Interviewer: A tyrosine sits in a loop of the bacterial damage-inducible protein DinB, at the site addressed by a 67-residue minibinder.

The DinB target is: MTKSLLADAFEHHNWATLRLLDVCRELSPAQLTTNVPGTYGSIIDTLRHLVGGDASYLEVLSGGRSAPIDEEGMELGELRAVIERLSPGWTSLLAEDLDPDVVVVRRRDDGSEGHAPRGIRIAQALHHGTDHRSQICTALTSLGMEPPEIDVWAFGEAHGRLREVPPSA

The starting binder is: LEGLTFLERRRVIIARAMVAVQERYPGDLVLQSQVYQRLLHMDEGPWNSQAKKLLRRVFGDDYRELV

The predicted pose of the binder on its target:
Amino acid sequence: MTKSLLADAFEHHNWATLRLLDVCRELSPAQLTTNVPGTYGSIIDTLRHLVGGDASYLEVLSGGRSAPIDEEGMELGELRAVIERLSPGWTSLLAEDLDPDVVVVRRRDDGSEGHAPRGIRIAQALHHGTDHRSQICTALTSLGMEPPEIDVWAFGEAHGRLREVPPSA
Amino acid sequence: LEGLTFLERRRVIIARAMVAVQERYPGDLVLQSQVYQRLLHMDEGPWNSQAKKLLRRVFGDDYRELV
């Protein structure tokens, strides 16, 4: 079975969120509630939103096989456990032979529907995570902290996937 | 339903909310950005209890006039 072109992207997505959650476990309650302009909310509220959104995107894409969460009030350990649960769900989804143009329907409480191709919904999940992780890193910088290295190159290095060749001597 | 799609409704609500929050709290950039970001990223549903809580928390009893 050929590995999906998106497999590394979502393995990074999951890994980056877990690393950020681990860094944020070291923050005081006051630091977790810090607010900066241009972000979704406090660090803890942005983490809740990030993880809740990730669960919701996979629920829709999996046809309900993956459960959503109610992220309100969740602590960091609970959010971490959710990401650990979602990670194999993303892997399983991407291992299927998916047509990106198939329309996936989300029904809303008022009876309206959002119709979007599977590929758009998958792209939304990936970019949503990157956007909110960047917002959290911005908030960490505002606290005088160095954000963790959670970019794709750091992922590749951490997993032994990169090789650097120095200039010839 | 009858007149606006979800995205059209979201645009209208954001536009009205941003006018209101900027008029009522012109120097509070944190509040303004949080109103924008929470409304932009609210769930794809219609006005659920969480969206109403956000609007009520920010605008008080006037929130229904913004929606």

What surrounds that tyrosine?

Designer: Tyr40 belongs to a target loop running from Asn35 to Ser42, which the binder's second helix lies against. The site also includes helical histidines, strand arginines and acidic loops. Every structure and binding effect here is a computed estimate, with nothing measured. Each mutant is compared with the template, the best binder so far. Replacements are always in the binder, and the partners I name are the target's.

Interviewer: What about glutamine 34 to histidine with glutamine 50 to phenylalanine?

Designer: Gln34 hydrogen-bonds to Asn35 and rests on Gly41, while Gln50 has no steady partner. The modelled interaction gets weaker, and no reliable pose emerges. Histidine may be too rigid to reproduce the amide's bond, though either replacement could be responsible.

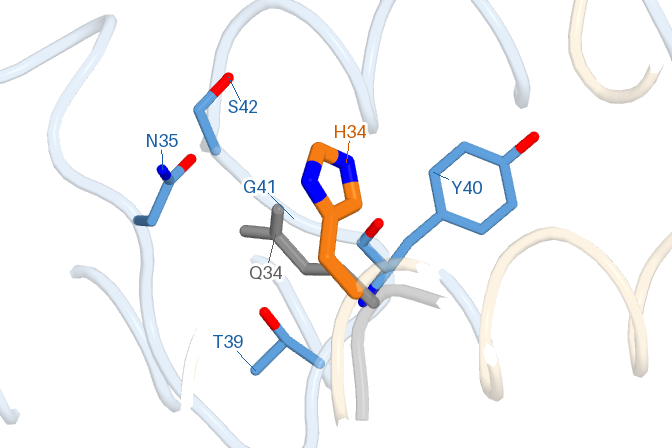
Glutamine 34 to histidine near Asn35 and Gly41, with the old side chain gray, the new one orange and target residues blue. Here and below, any dashes link polar atoms that lie close in one sampled model; the text counts only contacts that most of the models share.

Interviewer: And phenylalanine 6 to aspartate, histidine 41 to arginine and aspartate 43 to asparagine?

Designer: Phe6 lies against Arg108, His41 touches Tyr40, His49 and His132, and Asp43 forms a salt bridge with Arg106. This mutant is predicted to bind more weakly. Its placement is uncertain, but losing both aromatic packing and a charge pair plausibly hurts.

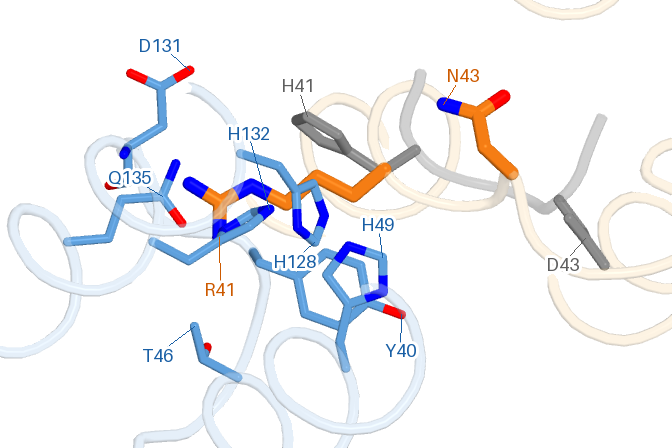
Histidine 41 to arginine and aspartate 43 to asparagine, overlaid on the earlier pose, with Tyr40, His49 and His132.

Interviewer: Take valine 30 to isoleucine, glutamine 37 to arginine and glutamine 50 to glutamate.

Designer: Val30 covers Asn35, Val36 and Pro37. Gln37 contacts Thr39 and Tyr40 and hydrogen-bonds to Gln135, while Gln50 is free. The combination is predicted to strengthen binding and becomes the template. Ile30 keeps valine's partners, Arg37 swaps the Gln135 bond for the Gly38 backbone, and Glu50 grazes Asp45. Binder Asp43 also gains a bridge to Arg108. Isoleucine may cover the loop better, but the credit cannot be divided.

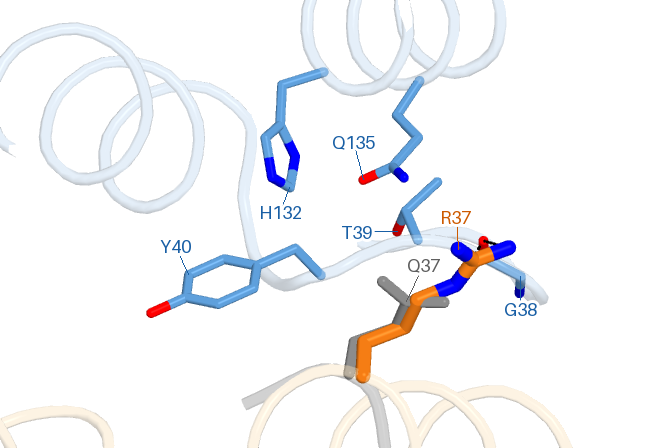
Glutamine 37 to arginine among Gly38, Thr39, Tyr40 and Gln135.

Interviewer: How does serine 33 to threonine fare with glutamate 44 to tyrosine?

Designer: Ser33 sits against Gly38 and bonds to its backbone, and Glu44 now hydrogen-bonds to Tyr57 and Gln124. The modelled interaction gets much weaker, with no dependable pose. Threonine's methyl might crowd the loop, or tyrosine might suit the arginine-rich surroundings less than a carboxylate does.

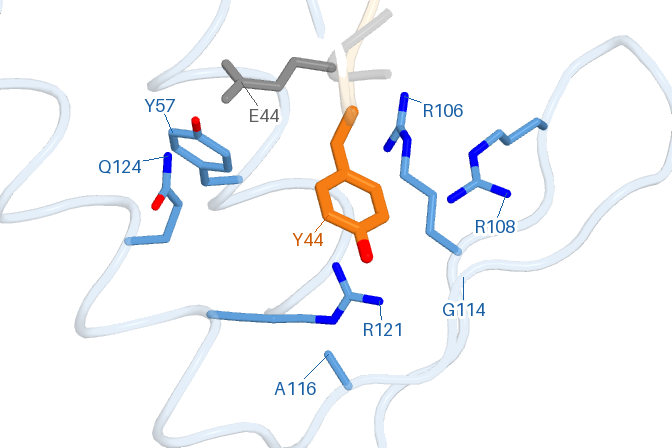
Glutamate 44 to tyrosine near Tyr57, Arg106, Arg108 and Gln124.

Interviewer: Consider glutamine 34 to arginine, arginine 38 to serine and glutamate 50 to glycine.

Designer: Gln34 holds Asn35, and Glu50 only brushes Asp45. Arg38 lies on Tyr40, bonds to its backbone and pairs with Asp45. Together these replacements are predicted to weaken binding sharply. The binder cannot be placed with confidence. Serine is probably too short for arginine's jobs, and glycine may loosen the third helix.

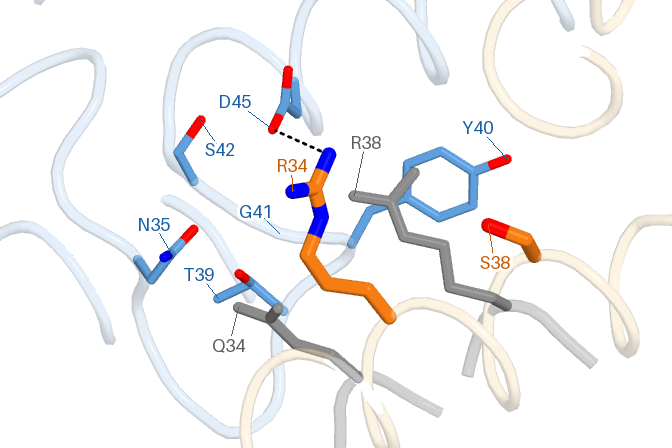
Glutamine 34 to arginine and arginine 38 to serine beside Asn35, Tyr40 and Asp45.

Interviewer: What of arginine 38 to lysine, glutamate 44 to leucine and serine 49 to proline?

Designer: Arg38 and Glu44 have the partners just described, and Ser49 bonds to Glu72 through backbone and side chain. The mutant is predicted to bind far more weakly, without a trustworthy pose. Each replacement could cost hydrogen bonds: lysine lacks the guanidinium group, leucine is nonpolar, and proline has no backbone NH.

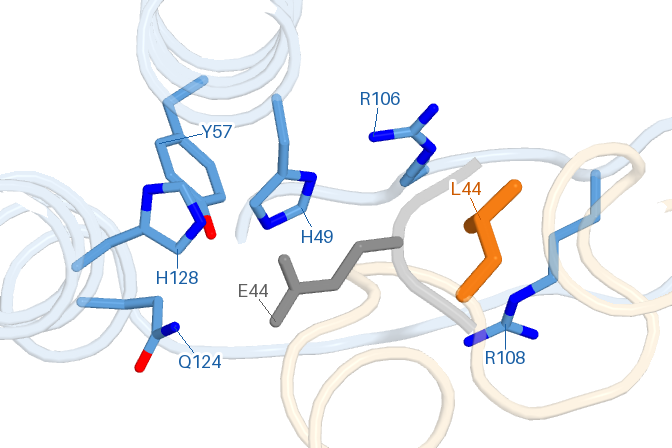
Glutamate 44 to leucine near Tyr57, Arg106 and Gln124.

Interviewer: And aspartate 43 to serine with glutamate 50 to aspartate?

Designer: Asp43 bridges Arg106 and Arg108, with a backbone bond to Arg106 too, while Glu50 skims Asp45. The modelled interaction gets weaker and the pose becomes unclear. Removing an acid from between arginines seems the likelier cause.

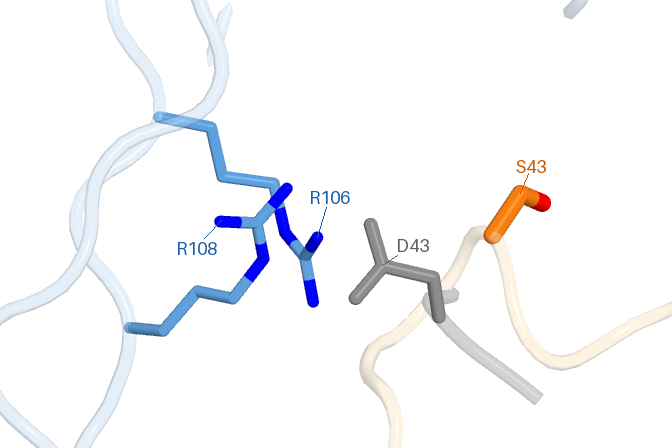
Aspartate 43 to serine, overlaid on the earlier pose, with Arg106 and Arg108.

Interviewer: What happens with arginine 37 to glutamine and asparagine 48 to threonine?

Designer: Arg37 bonds to the Gly38 backbone and touches Thr39 and Tyr40. Asn48 lightly contacts Asp45 and Glu72. This pair is predicted to bind more tightly, so it is the new template. The restored Gln37 rests on Tyr40 and regains Gln135, while Thr48 just reaches Glu71 and Glu72. The amide pairing may help, though threonine could contribute. Binder Glu50 now sits close to the like-charged Asp45.

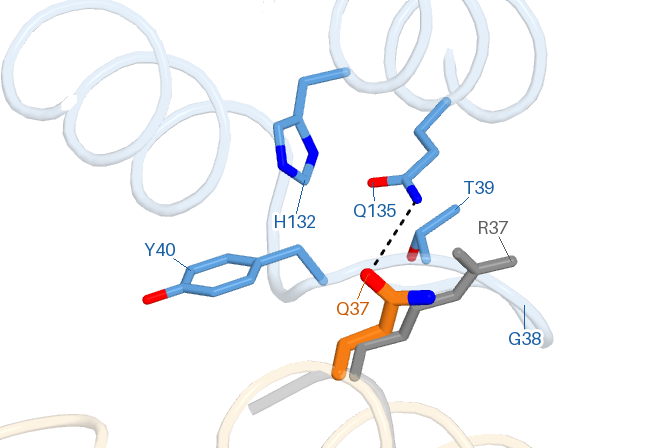
Arginine 37 to glutamine beside Gly38, Tyr40 and Gln135.

Interviewer: How about leucine 40 to arginine alone?

Designer: The binder's Leu40 has no lasting target contact. The replacement is predicted to weaken binding greatly. Arginine finds no partner either, yet binder Asp43 loses its bridges to Arg106 and Arg108. The added charge may distract Asp43 or disturb the binder's own packing; the contacts don't settle it.

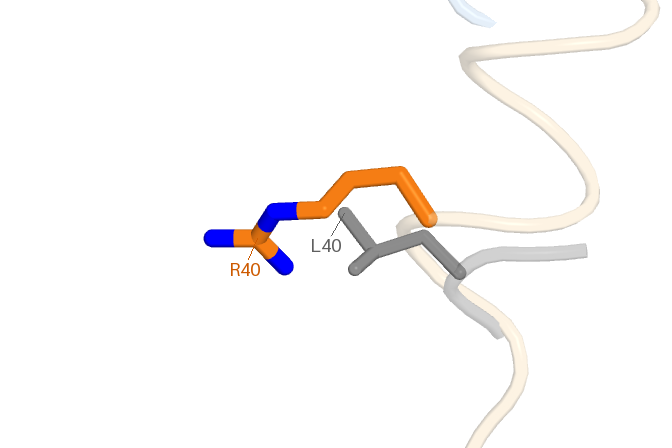
Leucine 40 to arginine, with no target residue close enough to draw.

Interviewer: Take serine 33 to methionine, glutamate 44 to leucine and glutamate 50 to glutamine.

Designer: Ser33 nestles against Pro37 and Gly38, Glu44 bonds to Tyr57, and Glu50 presses on Asp45. The modelled interaction gets far weaker, leaving no credible pose. Any relief of repulsion at 50 is presumably outweighed by bulk at 33 or the missing acid at 44.

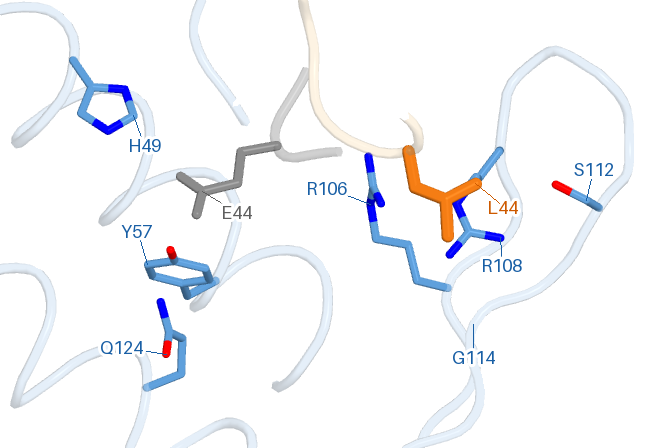
Glutamate 44 to leucine, overlaid on the earlier pose, near Tyr57, Arg106 and Arg108.

Interviewer: And glutamate 50 to lysine by itself?

Designer: Glu50 is still up against Asp45. Reversing its charge is predicted to strengthen binding, and this mutant becomes the template. Lys50 forms a salt bridge with Glu71, so attraction probably replaces repulsion. The pose shifts: binder Arg9 pairs with Asp110, Phe6 returns to Arg108, and the His41 backbone bonds to His49. Some packing on Pro37, Gly38 and Tyr40 is lost.

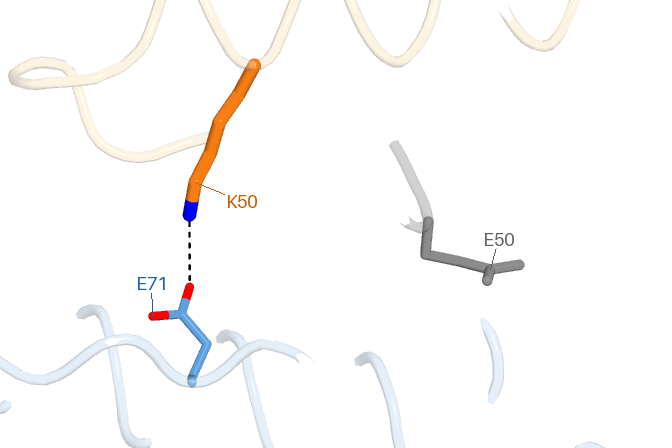
Glutamate 50 to lysine with Glu71, the old binder overlaid on the new pose.

Interviewer: What about phenylalanine 6 to lysine with lysine 53 to glutamate?

Designer: Phe6 leans on Arg108, and Lys53 pairs with Glu72. The mutant is predicted to bind more weakly. Lys6 puts positive charge beside Arg108, and Glu53 has no stable partner, so both charges look mismatched. The pose moves again, recovering loop packing but losing the bonds from binder Arg9 to Asp110 and Gln37 to Gln135.

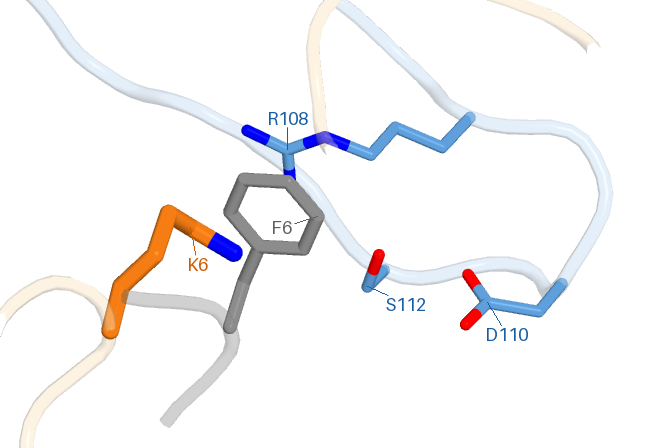
Phenylalanine 6 to lysine near Arg108 and Asp110.

Interviewer: Consider threonine 48 to isoleucine and serine 49 to leucine.

Designer: Both old residues now bond to Asp109 through their backbones, and Ser49 adds its hydroxyl. The modelled interaction gets weaker. The backbone bonds survive and Ile48 contacts Asp109 and Asp110, but the hydroxyl bond disappears, as does binder Met42's contact with Tyr40. Greasy side chains probably suit this acidic loop poorly.

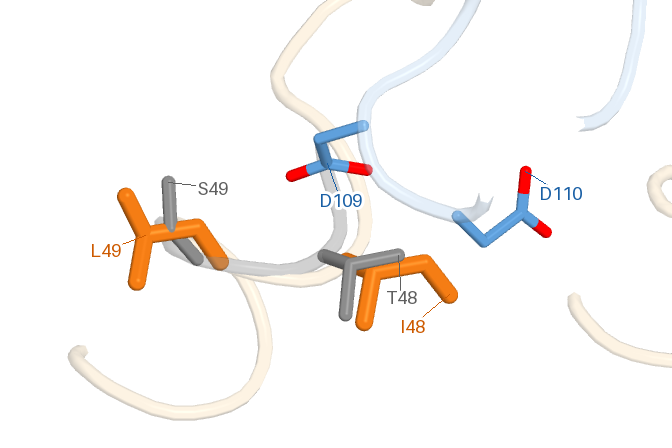
Threonine 48 to isoleucine and serine 49 to leucine beside Asp109 and Asp110.

Interviewer: And phenylalanine 6 to leucine with arginine 9 to asparagine?

Designer: These first-helix residues engage Arg108 and Asp110, respectively. Replacing them is predicted to weaken binding severely, and no convincing pose remains. Leucine offers arginine no aromatic face, and asparagine cannot form a salt bridge; either loss might matter.

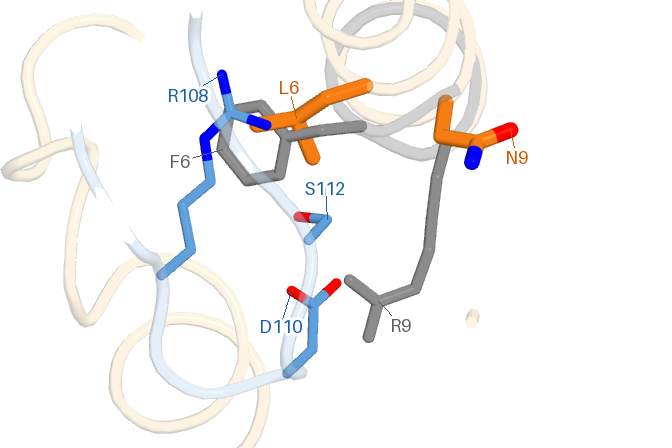
Phenylalanine 6 to leucine and arginine 9 to asparagine near Arg108 and Asp110.

Interviewer: What does histidine 41 to serine do?

Designer: His41 touches Tyr40 and His132, and its backbone bonds to His49. The mutant is predicted to bind more tightly and takes over as template. Ser41 keeps the backbone bond and adds a side-chain bond to His49. Binder Ser33 and Gln37 settle back onto Gly38 and Tyr40, although Met42 leaves Tyr40. The smaller residue may let the helix seat better.

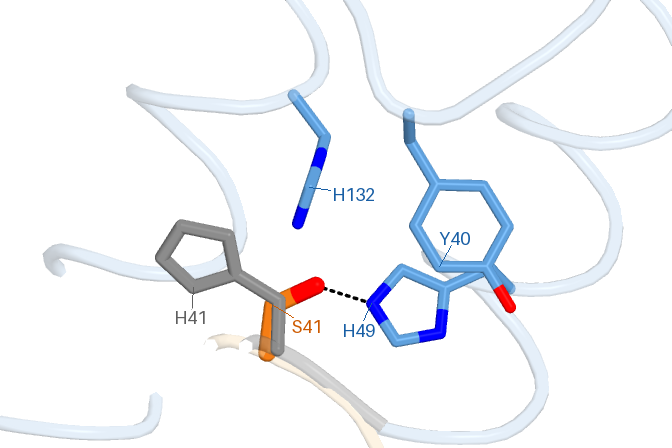
Histidine 41 to serine among Tyr40, His49 and His132.

Interviewer: How about isoleucine 30 to methionine with lysine 53 to histidine?

Designer: Ile30 covers Asn35, Val36 and Pro37, while Lys53 only grazes Glu72. The modelled interaction gets much weaker. Met30 keeps the same partners and His53 has none. Binder Ser33 loses its packing on Gly38, while Gln37 moves toward Gly38 and away from Tyr40 and Gln135. Methionine may nudge the helix aside, though the lost charge could also count.

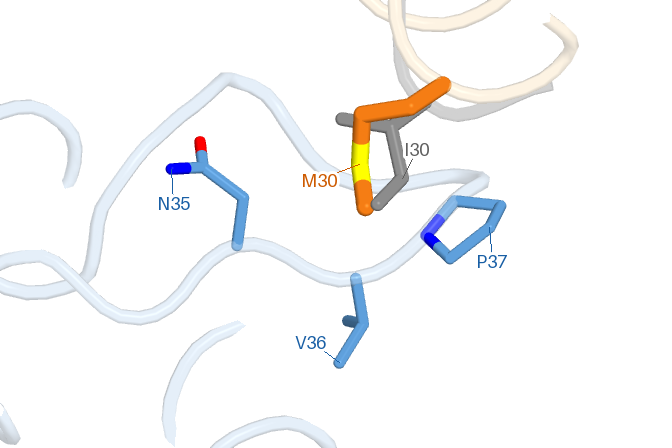
Isoleucine 30 to methionine against Asn35, Val36 and Pro37.

Interviewer: Which design comes out best overall?

Designer: The template carrying Ile30, Ser41, Thr48 and Lys50. It has a confident modelled interface and is predicted to bind far more tightly than the start.

Its sequence is: LEGLTFLERRRVIIARAMVAVQERYPGDLILQSQVYQRLLSMDEGPWTSKAKKLLRRVFGDDYRELV

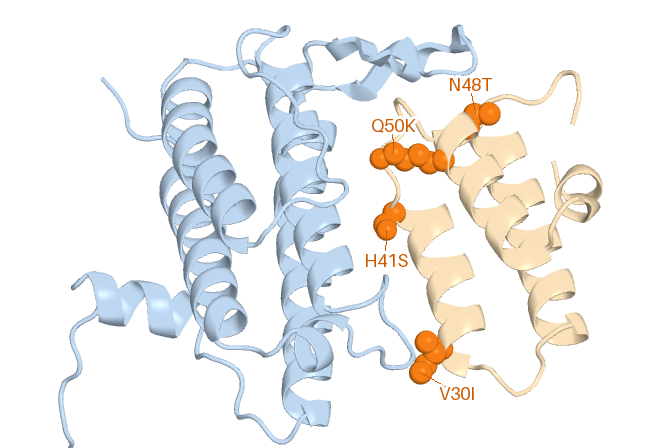
The final complex, target pale blue and binder pale orange, with side chains that differ from the start as orange spheres.

Interviewer: So what does this target want from a binder?

Designer: The predictions favor a second helix fitted closely to the Tyr40 loop: branched Ile30 over Val36 and Pro37, small Ser33 at Gly38, Gln34 at Asn35, Gln37 at Gln135, Arg38 spanning Tyr40 and Asp45, and small, polar Ser41 at His49.

Around that helix, they favor matched chemistry. The binder's acidic Asp43 and Glu44 meet Arg106, Arg108 and Arg121, and aromatic Phe6 covers Arg108. Positive Arg9 and Lys50 pair with Asp110 and Glu71, while polar Thr48 and Ser49 hold Asp109.

They disfavor arginine at binder position 40 and glutamate rather than lysine at 50. Less certainly, since those replacements come in groups, avoid bulk at 33, methionine at 30, losing the acids at 43 and 44, and hydrophobic residues against the Asp109 loop.